User: The target is a bacterial transposase: MALIVYNRENSRPQEVTYKGKRTINLDSRGTVYLSKTMSIELGILGGGRVNFAHDDETGDWYICRADNSEGFIVWKDKRCARFSAGFIVQRLMRQAKVERKSVQFMMARMPVEIGGVAYYKILLSNPILR

The starting antibody Fv, with chains H: and L: each numbered sequentially, is: VH: QVQLVQSGAEVKKPGASVKVSCKAFGYTFTDYVMHWVRQAPGQGLEWVGWIYLKNGITKYAQKFQGRVTMTRDTSISTAYMELSRLRSDDTAVYYCARMNVKIIAGGLDVWGQGTMVTVSS VL: DIQMTQSPSSVSASVGDRVTIACRASQDIDTYFNWYQQRPGKAPQLLIHAASRLQSGVPSRFSGSGSGTDFTLTINSLQPEDFATYYCQQSLKNPVTFGGGTKLEIK

Modelled complex:
Amino acid sequence: MALIVYNRENSRPQEVTYKGKRTINLDSRGTVYLSKTMSIELGILGGGRVNFAHDDETGDWYICRADNSEGFIVWKDKRCARFSAGFIVQRLMRQAKVERKSVQFMMARMPVEIGGVAYYKILLSNPILR
Amino acid sequence: QVQLVQSGAEVKKPGASVKVSCKAFGYTFTDYVMHWVRQAPGQGLEWVGWIYLKNGITKYAQKFQGRVTMTRDTSISTAYMELSRLRSDDTAVYYCARMNVKIIAGGLDVWGQGTMVTVSS
Amino acid sequence: DIQMTQSPSSVSASVGDRVTIACRASQDIDTYFNWYQQRPGKAPQLLIHAASRLQSGVPSRFSGSGSGTDFTLTINSLQPEDFATYYCQQSLKNPVTFGGGTKLEIK
Repeated sequence: MALIVYNRENSRPQEVTYKGKRTINLDSRGTVYLSKTMSIELGILGGGRVNFAHDDETGDWYICRADNSEGFIVWKDKRCARFSAGFIVQRLMRQAKVERKSVQFMMARMPVEIGGVAYYKILLSNPILR
Repeated sequence: QVQLVQSGAEVKKPGASVKVSCKAFGYTFTDYVMHWVRQAPGQGLEWVGWIYLKNGITKYAQKFQGRVTMTRDTSISTAYMELSRLRSDDTAVYYCARMNVKIIAGGLDVWGQGTMVTVSS
Repeated sequence: DIQMTQSPSSVSASVGDRVTIACRASQDIDTYFNWYQQRPGKAPQLLIHAASRLQSGVPSRFSGSGSGTDFTLTINSLQPEDFATYYCQQSLKNPVTFGGGTKLEIK
């Protein structure tokens, strides 16, 4: 058994990161719920706007922060981002072949940046049904 | 017809600046990010940076930060790359290349013909 | 930064041969990965985007595969116009990075 010596350099706390999962929840009423971790990474915890993007060639869907007046309005003072996007929710649930009233998807851990905008992929191939 | 046409070859002395232009034809200019990529003689491709043509936001490779400026003039569908304090290892062909913002997993689908910049000591 | 490592750096082949070129990313890049062809004296041309999606106008003898860290370009039945240098490229993160290139020469 090797002795591990802790000193000031090797006992500093690591940068605190949120340990929660990056998820998006959809319900049949058209409501979108983003996990707290996802809301913080998009910078919309406490409000803001979001857009969805669809890649017609790959079929992938993404969410990103919107900084124009056309984005979906995120509710203020929520612990997680919540908003209404009925048409998009219907398309996502249909594409994922989900017939239940609600579904959860994981989000990609790393966004792709295009033109200064971070796009987080919605992992539609593995729906979490409950 | 979709194309990118760049300004002509330049010969510069060390310490000077060069400004390369890239004019777009046949498509909606502001729907794209313009990348600049260089290639020294006999070498591979090196990314210089990009500019989002709608709003002018830029990102530069670290080694060019402080020496490169990318701009555009949307009224004439033209992107520019200016490199200052030139040195001999800046000798390269400089390419502009577009990326469609609507294709997130897309590549650089149209390239300019290249502009040779020679920095002679 | 994400390093892209191509292998081999050069290959000699004959018309009609099948050639495979490999590219490895230093970290997981999903399918945010492209292949380019550059003929001597010409600008690069996009062959494949999203790891496996053939660009319009590119002959079907070209194919791409892979995701994550390991990617492959395959050229079936080489033609004279295929003798060029091939570059891989990741587009997940800035700075955008290219592989060092693979020069395909006629034997």

Expert: All structures and binding effects here are predicted from computer models, not measured.

User: What happens to binding with L:L92V + L:N94K?

Expert: Predicted binding gets weaker, so the start remains the reference. In CDR-L3, L:L92 rests against target V112 and L:N94 hydrogen-bonds to target E113. The candidate has no reliable pose. Valine may be too short or lysine too long, but their effects cannot be separated.

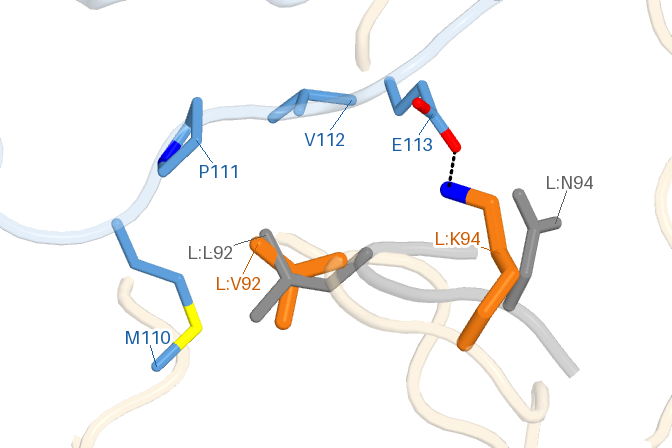
L:L92V + L:N94K beside target V112 and E113, with old side chains gray, new ones orange and target residues blue. These views use one predicted model apiece and draw its polar contacts as dashes; the text counts only contacts that most of the models share.

User: Can L:K93R out-bind the reference?

Expert: No, the prediction is a tie, and the reference stays. Lysine and arginine both lie against target M110, plausibly because each offers a long aliphatic stem from CDR-L3.

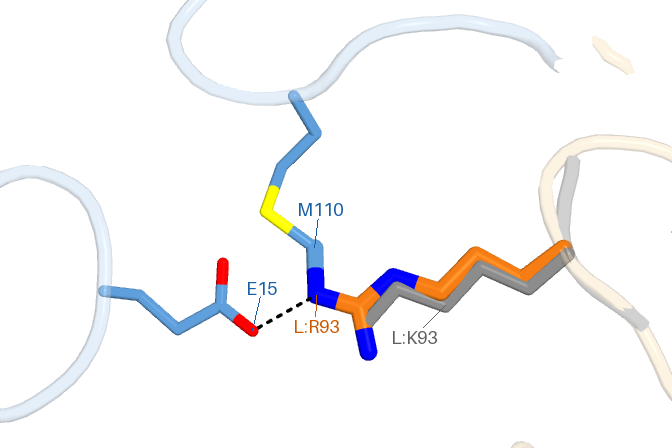
L:K93R with target E15 and M110.

User: Does L:Y32R bind more tightly or more loosely?

Expert: Far more loosely, the model predicts. This CDR-L1 tyrosine hydrogen-bonds to target Y62 and packs against V112. Arginine yields no dependable pose, perhaps because it removes the ring and brings positive charge near target K121.

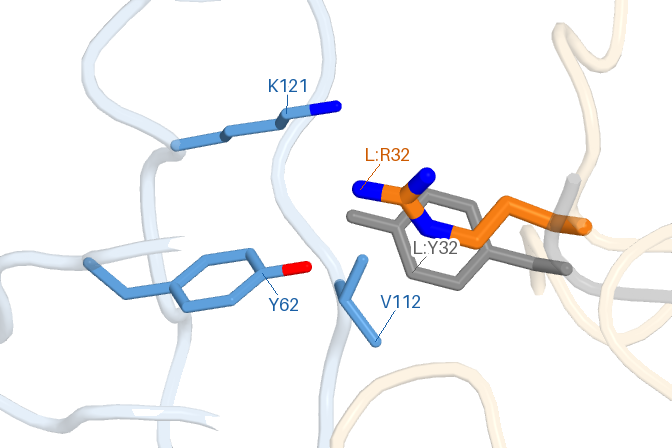
L:Y32R with target Y62, V112 and K121.

User: True or false: H:I104V would outperform the reference.

Expert: False, it is predicted to underperform. H:I104 in CDR-H3 nestles among target Y62, V112, I114 and Y119, a hydrophobic patch on the strands. The candidate cannot be placed confidently, but valine, one carbon smaller, probably fills that patch less well.

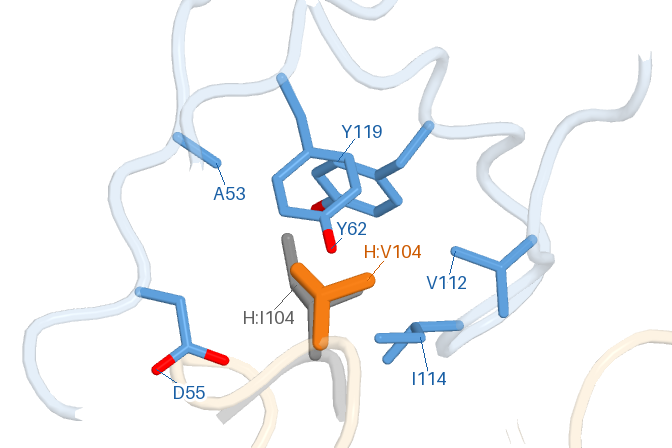
H:I104V with target Y62, V112, I114 and Y119.

User: What consequence does H:I103F + L:S91I have?

Expert: Computed binding becomes weaker. H:I103 only grazes target D55 and E57, as L:S91 does target V112. Both replacements add hydrophobic bulk that might crowd the interface, though without a trustworthy pose the cause stays open.

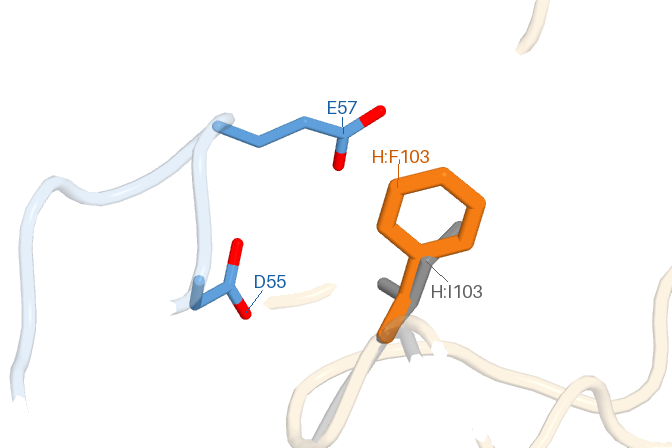
H:I103F with target D55 and E57.

User: What happens if we go with H:W50Y + L:D30H?

Expert: Predicted binding gets much weaker. H:W50 in CDR-H2 lies on target G115 and G116, while L:D30 in CDR-L1 forms a salt bridge with target K121. No convincing pose emerges. The smaller ring, the lost negative charge or both could be responsible.

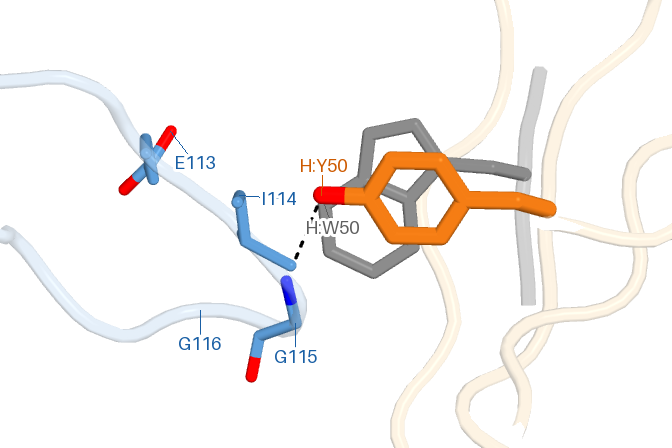
H:W50Y with target G115 and G116.

User: Can L:R53L + L:L92I out-bind the reference?

Expert: Yes, it is predicted to, and it becomes the reference. In CDR-L2, L:R53 hardly reaches target E57 and T58, whereas leucine packs against E57. L:I92 keeps the contact with target V112, adds M110 and forms a backbone-to-backbone hydrogen bond with E113, although L:K93 loses its contact with M110. Isoleucine's branching may suit this strand better, but neither substitution can take the credit alone.

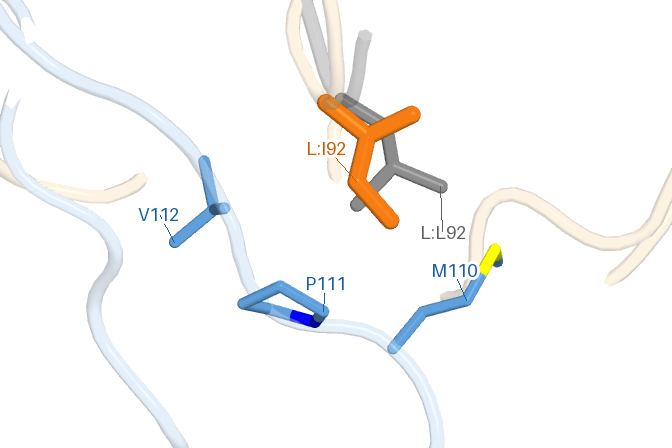
L:L92I with target M110, P111 and V112.

User: Does H:A105V + L:N94R bind more tightly or more loosely than this new reference?

Expert: Much more loosely, by prediction. In the reference, the H:A105 backbone hydrogen-bonds to target D55, and L:N94 to target E113. Larger side chains may disrupt these close polar contacts, but there is no reliable pose to show which matters.

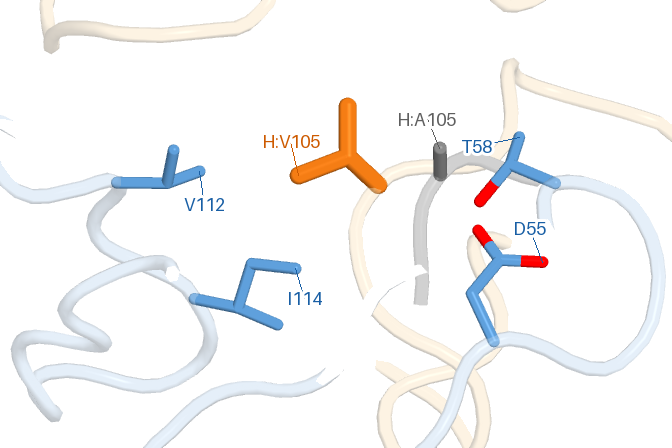
H:A105V with target D55, T58, V112 and I114.

User: True or false: H:I104R would outperform the reference.

Expert: False, it is expected to underperform badly. The isoleucine covers the hydrophobic patch and here also makes a backbone hydrogen bond to target D55. Arginine gives no credible pose, and burying its charge would probably be costly. Together with the valine result, this suggests that both size and hydrophobicity matter.

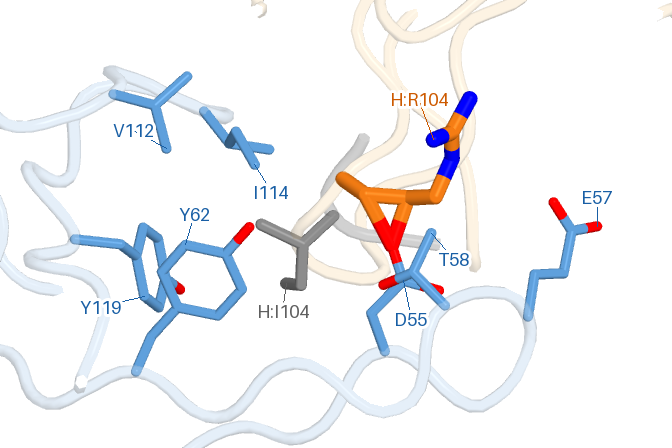
H:I104R with target D55, Y62, V112, I114 and Y119.

User: What does H:Y52N do to binding?

Expert: Modelled binding becomes stronger, and the substitution is carried forward. The CDR-H2 tyrosine only brushes target G115, while asparagine hydrogen-bonds to its backbone. Glycine leaves its backbone accessible, which likely suits a short polar partner.

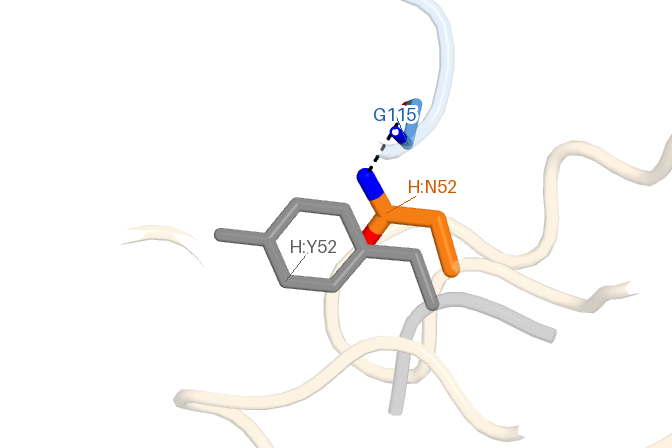
H:Y52N with target G115.

User: What happens with H:M99Q + H:I103K?

Expert: Predicted binding improves, making this candidate the reference. In CDR-H3, H:M99 packs against target I114, which glutamine merely skims. H:I103 grazes target D55, whereas lysine grazes E57 and I114. The H:A105 backbone also loses its hydrogen bond to target D55, so the contacts do not explain the gain. Lysine might complement the nearby acidic residues, but neither substitution is tested alone.

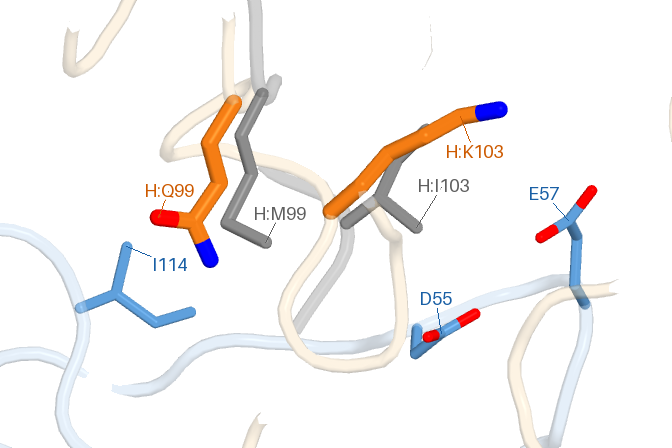
H:M99Q + H:I103K with target D55, E57 and I114.

User: Can L:H49Y + L:N94S out-bind the reference?

Expert: No, it ties in the prediction and is not kept. The framework residue L:H49 hydrogen-bonds to target E57, and tyrosine retains that bond while adding packing. L:N94 bonds to target E113 through backbone and side chain, whereas serine scarcely reaches it. A gain and a loss may be cancelling.

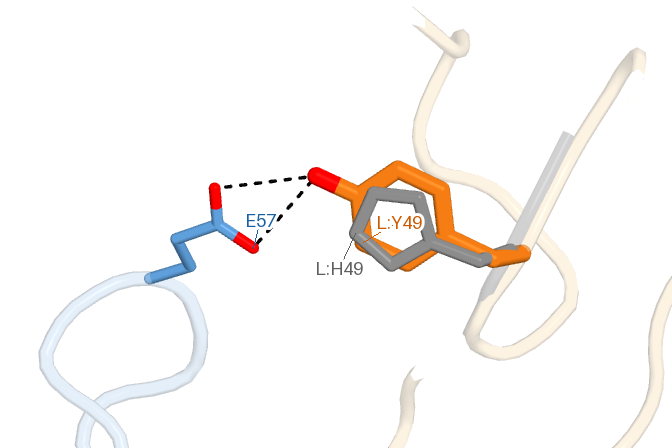
L:H49Y with target E57.

User: Does L:L53M bind more tightly or more loosely?

Expert: Neither; it is predicted to bind about as well, so leucine stays. In the current reference, L:L53 only lightly touches target E57 and T58. Methionine packs against both, but extra contact with this polar loop apparently adds little.

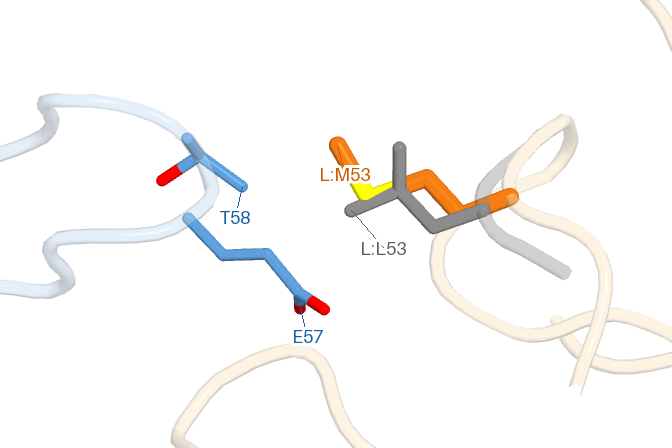
L:L53M with target E57 and T58.

User: True or false: H:W50N + L:Y32D would outperform the reference.

Expert: False, its computed binding is far weaker. H:W50 covers target G115 and G116, while L:Y32 hydrogen-bonds to target Y62 and leans on Y62 and V112. The candidate has no dependable pose. Small polar residues probably cannot replace those broad aromatic surfaces, though each substitution's share is unknown.

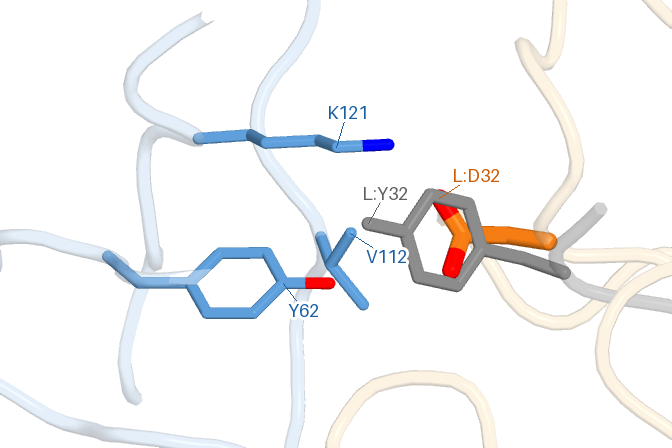
L:Y32D with target Y62, V112 and K121.

User: Which design is best overall?

Expert: The candidate carrying H:Y52N + H:M99Q + H:I103K + L:R53L + L:L92I has a confidently modelled interface and is predicted to bind far better than the start. Its sequence is: VH: QVQLVQSGAEVKKPGASVKVSCKAFGYTFTDYVMHWVRQAPGQGLEWVGWINLKNGITKYAQKFQGRVTMTRDTSISTAYMELSRLRSDDTAVYYCARQNVKKIAGGLDVWGQGTMVTVSS VL: DIQMTQSPSSVSASVGDRVTIACRASQDIDTYFNWYQQRPGKAPQLLIHAASLLQSGVPSRFSGSGSGTDFTLTINSLQPEDFATYYCQQSIKNPVTFGGGTKLEIK

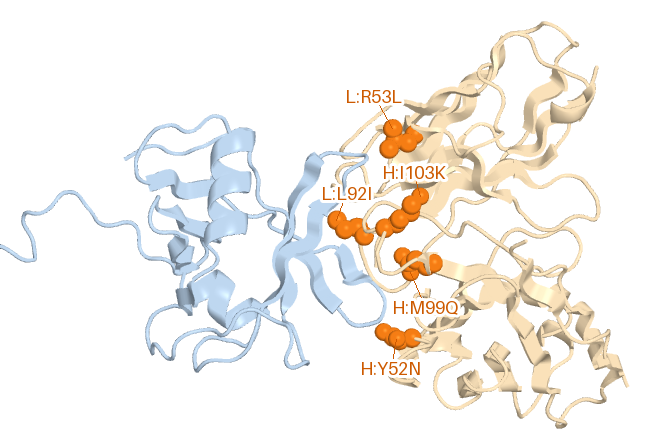
The whole complex, with the target pale blue, the binder pale orange and side chains that differ from the start as orange spheres.

User: What does this target want from a binder?

Expert: The predictions favor a hydrophobic centre flanked by aromatic rings. H:I104 fills the patch of target Y62, V112, I114 and Y119, supported by H:V101 on I114 and L:I92 on M110 and V112. Tryptophan at H:50 covers the target's glycine loop, and tyrosine at L:32 offers both a ring and a hydrogen bond to target Y62.

Around that centre, they favor matched polar partners: H:N52 for the target's G115 backbone, L:D30 for K121, L:H49 for E57 and L:N94 for E113. H:Q99 and H:K103 are favored as a pair, for unclear reasons. L:93 accepts lysine or arginine, and L:53 leucine or methionine.

The predictions argue against shrinking H:I104 or placing arginine there or at L:32. On the less certain evidence of paired substitutions, they also disfavor smaller residues at H:50, long cations at L:94 and extra bulk at H:105 or L:91.